Researcher: The target is a bacterial phage metallopeptidase domain-containing protein, with the sequence: MKSSVLAEQIVSRETNWNACNIYDIKTHAEMSGHEKVEGVFAQLLRLEPEHSQLSHHYRVCLQDNEIFDFLCRNTDIDMFSFMTFIMTHELLHIQRFSTGKADFYRYDDDEEVYVDSLTRLFLAKNPVTGLKKVLTLLDKLEAAPLYNDKILVDHRRSINAYL

The starting nanobody is: EVQLQASGGGLVQPGGSLRLSCAASGIDLIPDLMSWYRQAPGKQREVVATINIDGLTSYQDSVEGRFTISRDMAKNTVYLQMNSLKPEDTAVYFCNALLADYGVKGYWGQGTQVTVSS

Modelled complex:
């Protein structure tokens, strides 16, 4: 099972929300230059509405080169559990943006604390093997300024992915 | 004007116990999430435990099994029972309340000092 599918199941169950046709995922090999960002594991983009060219409102741009480099340096961290954390966190943002509970264009520290807390609560209720090691590592790395830059997801931009 | 009043800190020997409480006043709505954070000297503030409106909890790995978060919905109060205390638990403990309506609004209490030393 892909981590994105598990994350959708968790968020859908806990929030009674359907992620169908709301977002897509691009990996580094699929990205254009403006979708590649250094120092983060994922970037969340809002796609401009265009009639026949866009089927989704949001795009999760996984920086899998950054993710793989990190996992190579932290070999006791399970890739599936790490990706499930990232995807659950991004899907919670998308759920809140798409239901009007948060504003994509406005950064809000309280929203970030809320989404992080919900992610941890939902994953505690829906256990994922290896999650404890992921959370322990993330807690330790938050004490370092460079780590904070790597966990940040840039979702303050709206771009047309086909320009 | 929302106020969070944290209490119950103190000096305790290793292996001892303390119970922290944090009462929220000035809130007409029940907070969606209430949490305990702590900040040790020279470290960043970190989440210790969180509880939601349905009673679901999450814990930092280093305190799981030793600490228990609970809340009294009628008193709008959150508690942290801390057992088997260790010197590394020494920190200022803060409570946080998050109200989620058409947006999120966070409120922080003043801290209470917990010191674990022999």
């Amino acid at each position: 099972m892909k981590s994105s599918v598990l994350a959708e199941q968790i968020v859908s169950r806990e929030t009674n929300w359907n992620a169908c046709n709301i977002y897509d995922i691009k990996t580094h090999a699929e990205m254009s230059g403006h979708e590649k960002v250094e120092g983060v594991f994922a970037q969340l983009l809002r796609l401009e509405p265009e009639h026949s060219q866009l089927s989704h409102h949001y795009r999760v741009c996984l920086q899998d080169n950054e993710i793989f480099d990190f996992l190579c340096r932290n070999t006791d961290i399970d890739m599936f559990s790490f990706m499930t954390f990232i995807m659950t966190h991004e899907l919670l943002h998308i759920q809140r943006f798409s239901t009007g509970k948060a504003d994509f264009y406005r950064y809000d520290d309280d929203e970030e604390v809320y989404v992080d807390s919900l992610t941890r609560l939902f994953l505690a209720k829906n256990p994922v093997t290896g999650l404890k090691k992921v959370l322990t590592l993330l807690d330790k790395l938050e004490a370092a300024p460079l780590y904070n830059d790597k966990i940040l997801v840039d979702h303050r931009r709206s771009i047309n992915a086909y320009l | 004007e929302v106020q969070l009043q944290a209490s119950g800190g103190g000096l305790v020997q290793p292996g001892g116990s303390l119970r922290l409480s944090c009462a929220a006043s000035g809130i007409d709505l029940i907070p969606d999430l209430m949490s305990w954070y702590r900040q040790a000297p020279g470290k960043q503030r970190e989440v210790v435990a969180t509880i939601n409106i349905d009673g679901l909890t999450s814990y930092q790995d280093s305190v799981e099994g030793r600490f228990t978060i609970s809340r009294d919905m009628a008193k709008n109060t959150v508690y942290l029972q801390m057992n088997s205390l260790k010197p590394e638990d020494t920190a200022v403990y803060f409570c946080n309340a998050l109200l989620a309506d058409y947006g999120v609004k966070g409120y922080w209490g003043q801290g209470t000092q917990v010191t674990v030393s022999s």

Modeller: All structures and outcomes here are computed predictions, not measurements.

Researcher: Numbering each chain sequentially, take the nanobody mutant p.Asp32Val/p.Ser58Glu/p.Lys105Arg. Ser58 rests against the target's Arg120 and Leu121, while Asp32 and Lys105 graze its Tyr114 and Asp110. What happens to affinity?

Modeller: Predicted affinity drops sharply, and no reliable complex emerges. Glutamate may fit poorly beside Leu121, but any of the changes could be responsible. The starting design remains our template.

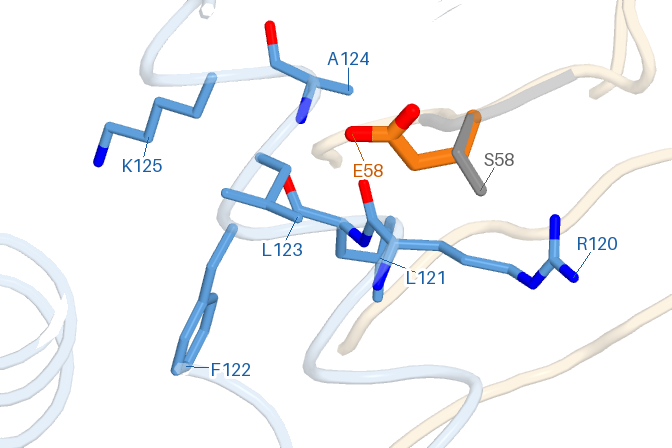
The change p.Ser58Glu laid onto the template's pose near target Arg120 and Leu121, with the old side chain gray, the new orange and target residues blue. Dashes in these pictures mark polar contacts in a single prediction; only those that persist from model to model count as bonds in the text.

Researcher: Next is p.Ala100Ser/p.Gly103Arg/p.Gly106Leu, in CDR3. Ala100 touches target Tyr114, Gly103 brushes target Lys101, and Gly106's backbone hydrogen-bonds to target Asp110. Which way does binding move?

Modeller: Predicted binding stays put, as does the template. Arg103 pairs with target Asp108 but approaches the like-charged target Arg106. Leu106 keeps the backbone bond and adds target Val113, while Ser100 has no stable contact and neighbouring residues lose some. Gains and losses may cancel.

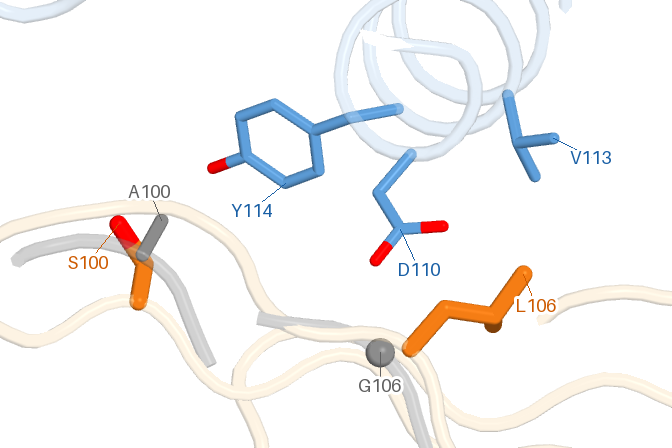
The changes p.Gly106Leu and p.Ala100Ser by target Asp110, Val113 and Tyr114.

Researcher: In p.Leu33Arg/p.Val104Asn/p.Gly106Pro, Leu33 starts against the target's Tyr114 and Leu118, Val104 against its Asp110, Glu111 and Tyr114, and Gly106 bonded to Asp110. Verdict?

Modeller: Highly detrimental in the prediction, with no dependable placement. Two hydrophobic contacts turn polar, and proline lacks a backbone NH to donate; each could hurt.

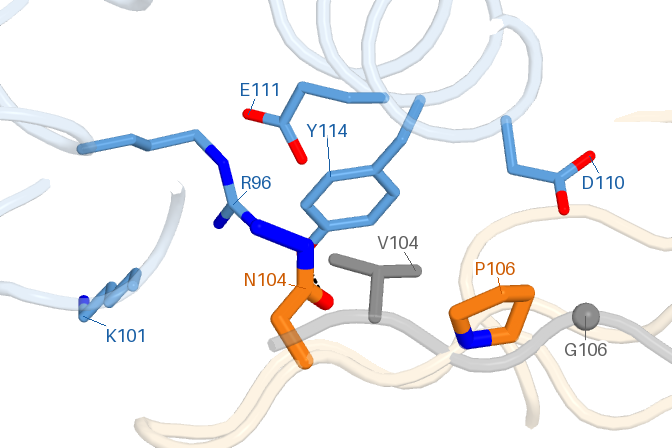
The changes p.Val104Asn and p.Gly106Pro near target Asp110, Glu111 and Tyr114.

Researcher: What does p.Leu56Ile/p.Ser58Asn/p.Tyr102Pro do to affinity? Leu56 lies on the target's Leu121 and Lys125, Ser58 on its Arg120 and Leu121, and Tyr102 skims its Lys101.

Modeller: It greatly reduces predicted affinity and leaves the docking uncertain. The CDR2 changes may disturb the fit around Leu121, or proline may distort CDR3.

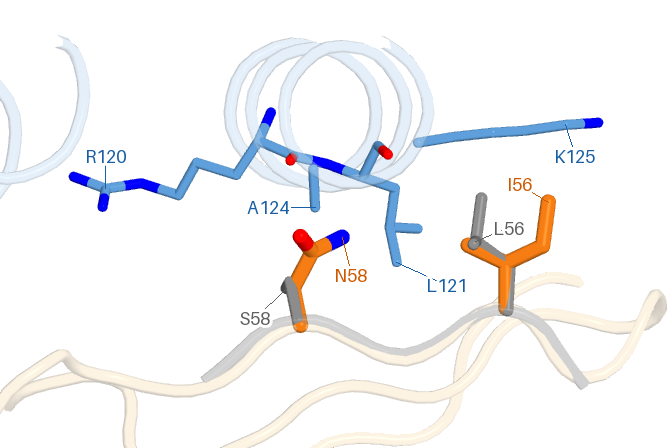
The changes p.Ser58Asn and p.Leu56Ile laid onto the template's pose near target Arg120, Leu121 and Lys125.

Researcher: Ala100 sits against target Tyr114. With p.Ala100Asp as the only difference, would binding stay the same?

Modeller: No, it is predicted to fall steeply, with no settled pose. In this template, the cost of shedding water from a charged group may go unrepaid.

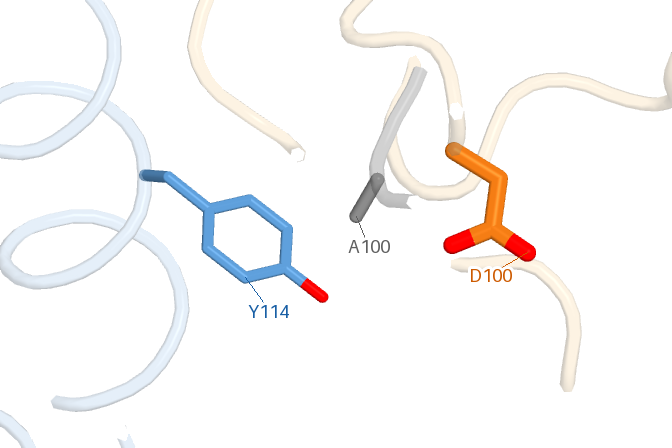
The change p.Ala100Asp laid onto the template's pose beside target Tyr114.

Researcher: Consider p.Thr50Asp/p.Leu98Phe/p.Gly106Leu. Thr50 meets the target's Leu121, Leu98 its Val113 and Tyr114, and Gly106 its Asp110. Is recognition compromised?

Modeller: Yes, predicted recognition suffers badly, and no trustworthy complex forms. Leu106 is tolerated in an earlier mutant, so suspicion falls on the charge beside Leu121 or the bulkier ring at 98.

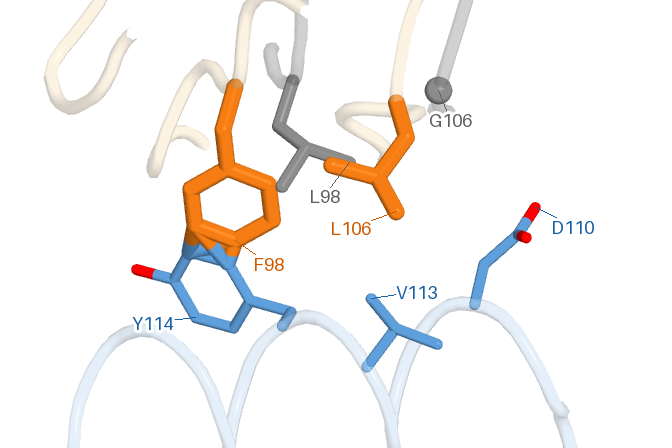
The changes p.Leu98Phe and p.Gly106Leu near target Asp110, Val113 and Tyr114.

Researcher: What does p.Leu56Ile alone do to affinity, given Leu56's contacts with target Leu121 and Lys125?

Modeller: It lowers predicted affinity greatly, leaving no clear docking. Isoleucine is equally hydrophobic but branches nearer the backbone, so shape probably matters. This change could suffice to explain the earlier triple mutant containing it.

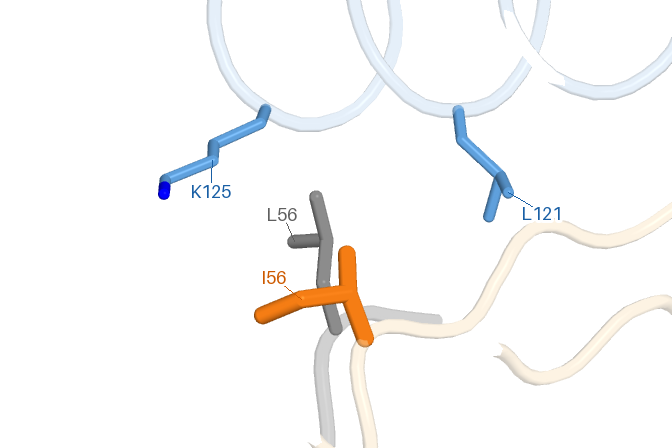
The change p.Leu56Ile beside target Leu121 and Lys125.

Researcher: Asn52 in CDR2 only brushes target Leu121. Which way does p.Asn52Thr push binding?

Modeller: Far downward in the prediction, without a reliable pose. So slight a contact doesn't explain that; threonine's branching might disturb the loop.

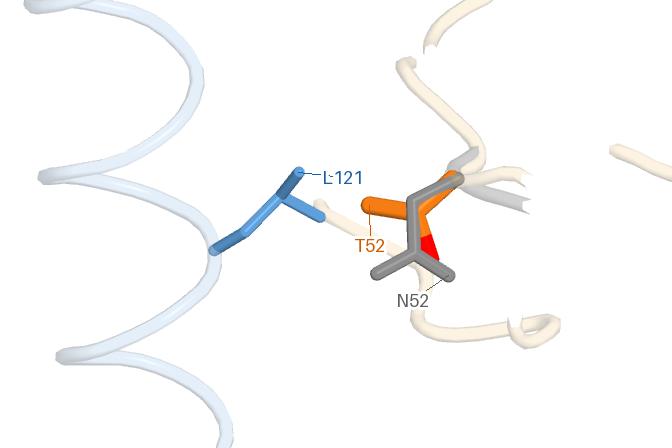
The change p.Asn52Thr laid onto the template's pose near target Leu121.

Researcher: Now p.Pro31Phe/p.Ser58Ala/p.Ala100Asp. Pro31 has no lasting target contact, Ser58 touches the target's Arg120 and Leu121, and Ala100 its Tyr114. Verdict?

Modeller: Beneficial in the prediction, and this becomes the template. Asp100 keeps Tyr114 and forms a salt bridge with target Arg96. Ala58 keeps both neighbours, while Phe31 makes no consistent contact. Framework Gln44 and Val47 gain target Glu142 and Arg120, respectively. Since Asp100 alone fares badly, its companions may help seat it where its charge finds a partner, though none can be credited individually.

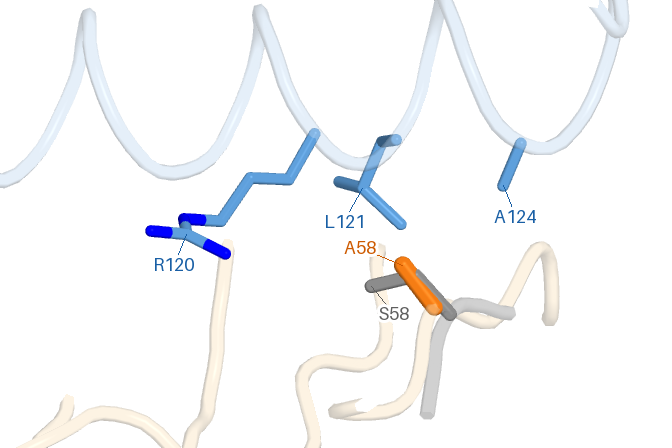
The change p.Ser58Ala by target Arg120, Leu121 and Ala124.

Researcher: Leu33 in CDR1 contacts target Tyr114 and Leu118. What does p.Leu33Ile do to affinity?

Modeller: It raises predicted affinity and is carried into the template. Ile33 keeps both contacts and adds target Ser117 and Leu121, and the nanobody's Asn52 settles against Leu121 too. Isoleucine's shape seems to suit this largely hydrophobic helix face.

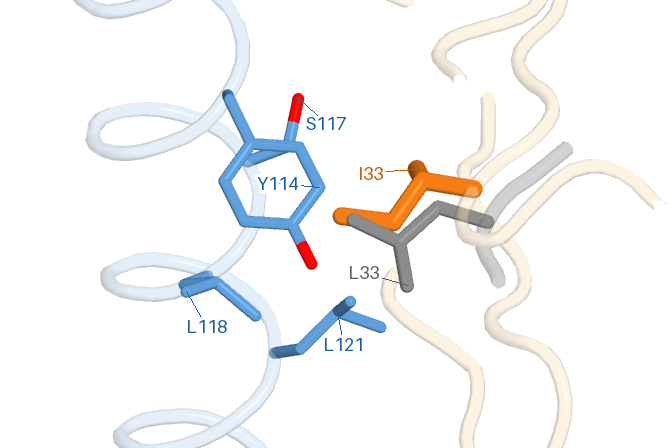
The change p.Leu33Ile against target Tyr114, Ser117, Leu118 and Leu121.

Researcher: Thr50, Asn52 and Leu56 all touch target Leu121, and Leu56 also its Lys125. Would binding stay the same with p.Thr50Tyr/p.Asn52Tyr/p.Leu56Phe?

Modeller: No, predicted binding decreases drastically, with no convincing arrangement. Three aromatic rings probably overcrowd the space around Leu121.

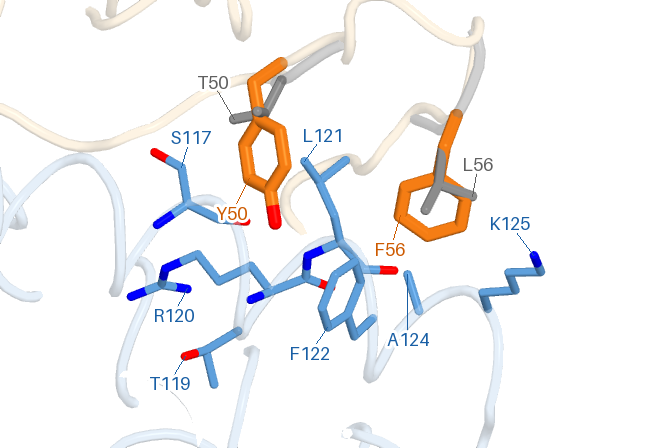
The changes p.Leu56Phe and p.Thr50Tyr laid onto the template's pose near target Arg120, Leu121 and Lys125.

Researcher: Gly106 hydrogen-bonds to target Asp110 through its backbone. Does p.Gly106Arg compromise recognition?

Modeller: Yes, severely, in the prediction. Arg106 on the nanobody forms a salt bridge with Asp110, but the backbone bond is gone and the pose differs. One attractive charge pair apparently cannot replace the original fit.

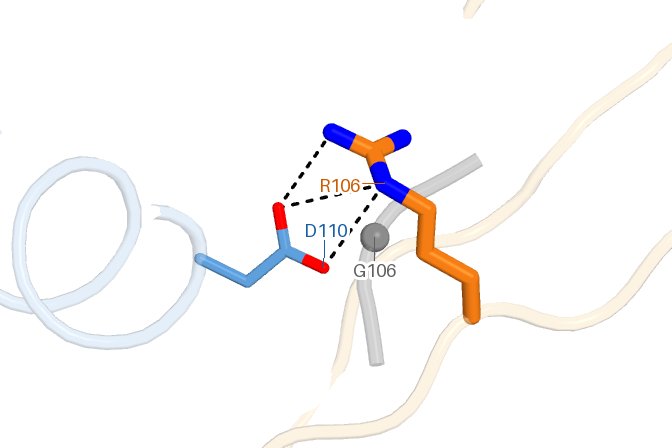
The change p.Gly106Arg beside target Asp110.

Researcher: What does p.Asp32Ser/p.Ala58Thr/p.Asp100Leu do to affinity? Asp32 and Asp100 now rest on the target's Tyr114, Asp100 pairs with its Arg96, and Ala58 meets its Arg120 and Leu121.

Modeller: Predicted affinity falls greatly, and the placement becomes unreliable. Leucine cannot make the salt bridge and threonine may crowd position 58, but their effects aren't separable from that of Ser32.

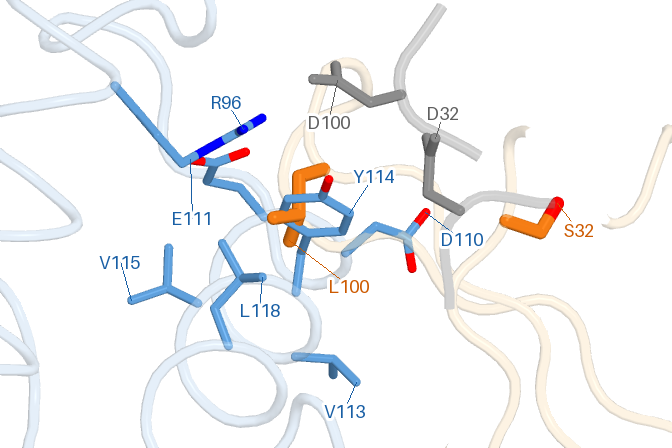
The changes p.Asp100Leu and p.Asp32Ser laid onto the template's pose near target Arg96 and Tyr114.

Researcher: In p.Asp28Thr/p.Asn52Leu/p.Gly106Gln, Asp28 has no regular partner, Asn52 touches target Leu121, and Gly106 bonds to target Asp110. Where does binding go?

Modeller: Essentially nowhere in the prediction, so the template stands. Leu52 keeps Leu121, Gln106 hydrogen-bonds to Asp110, and Thr28 stays uninvolved. The nanobody's Val47 and Ala58 lose target Arg120, but the preserved contacts seem sufficient.

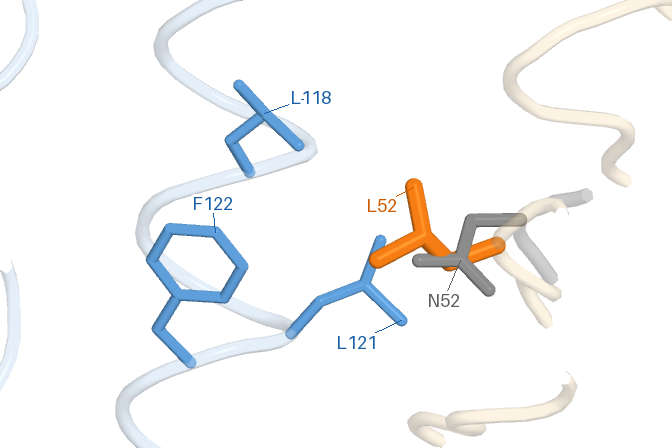
The change p.Asn52Leu near target Leu118, Leu121 and Phe122.

Researcher: Take p.Ile33Gln/p.Asn52Asp/p.Gly106Asp. Ile33 spans the target's Tyr114, Ser117, Leu118 and Leu121, Asn52 meets its Leu121, and Gly106 its Asp110. Verdict?

Modeller: Strongly detrimental in the prediction, and the nanobody docks differently. Gln33 only grazes target Glu14 and Lys101, while Asp52 and Asp106 pair with target Lys101 and Lys125, respectively. Losing the hydrophobic anchor and placing an acid by Asp110 may both disfavor the original pose.

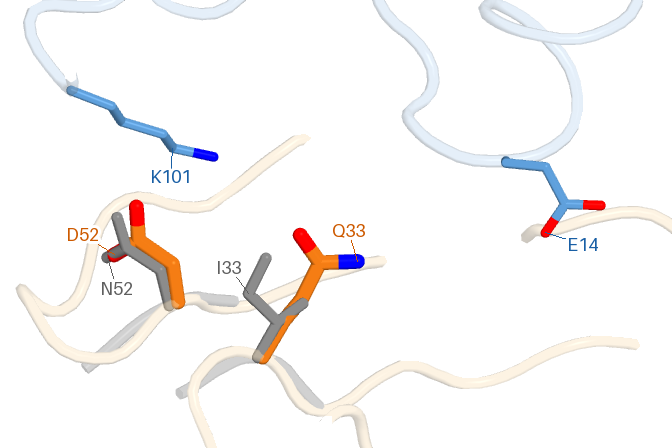
The changes p.Ile33Gln and p.Asn52Asp near target Glu14 and Lys101, with the old binder laid onto the new pose.

Researcher: What does p.Ile33Leu/p.Asp100Ala/p.Lys105Ser do to affinity? Ile33 covers the target's helix from Tyr114 to Leu121, Asp100 meets its Arg96 and Tyr114, and Lys105 skims its Asp110.

Modeller: It reduces predicted affinity greatly, and the pose shifts. Leu33 and Ala100 retain only Tyr114, Ser105 still skims Asp110, and the nanobody's Asp32, Val47 and Asn52 lose contacts. Reversing two adopted changes probably loosens the fit.

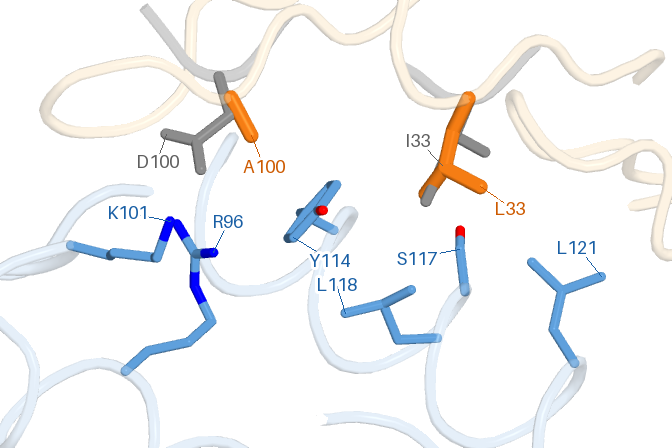
The changes p.Ile33Leu and p.Asp100Ala near target Arg96, Tyr114, Leu118 and Leu121.

Researcher: Which design comes out best overall?

Modeller: The template carrying p.Pro31Phe/p.Leu33Ile/p.Ser58Ala/p.Ala100Asp. Its predicted binding is far better than the start's, with moderate confidence in the interface.

Its sequence is: EVQLQASGGGLVQPGGSLRLSCAASGIDLIFDIMSWYRQAPGKQREVVATINIDGLTAYQDSVEGRFTISRDMAKNTVYLQMNSLKPEDTAVYFCNALLDDYGVKGYWGQGTQVTVSS

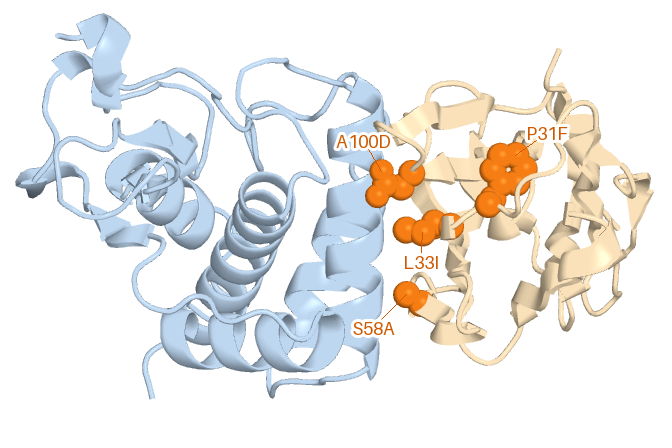
The final complex, with the target pale blue, the nanobody pale orange and side chains differing from the start as orange spheres.

Researcher: What does this target want from a binder?

Modeller: The predictions favor a snug, largely hydrophobic fit along the target's helix from Val113 to Lys125. On the nanobody, that means isoleucine at 33, Leu98 and Val104 against target Tyr114, and Thr50, Leu56 and a small residue at 58 around target Leu121. Position 52 accommodates asparagine or, in combination, leucine.

Polar contacts flank this patch: framework Asp61 pairs with target Lys132, position 106 hydrogen-bonds to target Asp110, and Asp100 pairs with target Arg96, though that aspartate is favored only alongside other changes.

The predictions disfavor isoleucine at 56, threonine at 52 and arginine at 106, each on its own. Combined changes also argue, less directly, against polar residues at 33, crowded aromatics or acids around target Leu121, and proline or aspartate at 106. New salt bridges appear to be worth little when the surrounding fit is lost.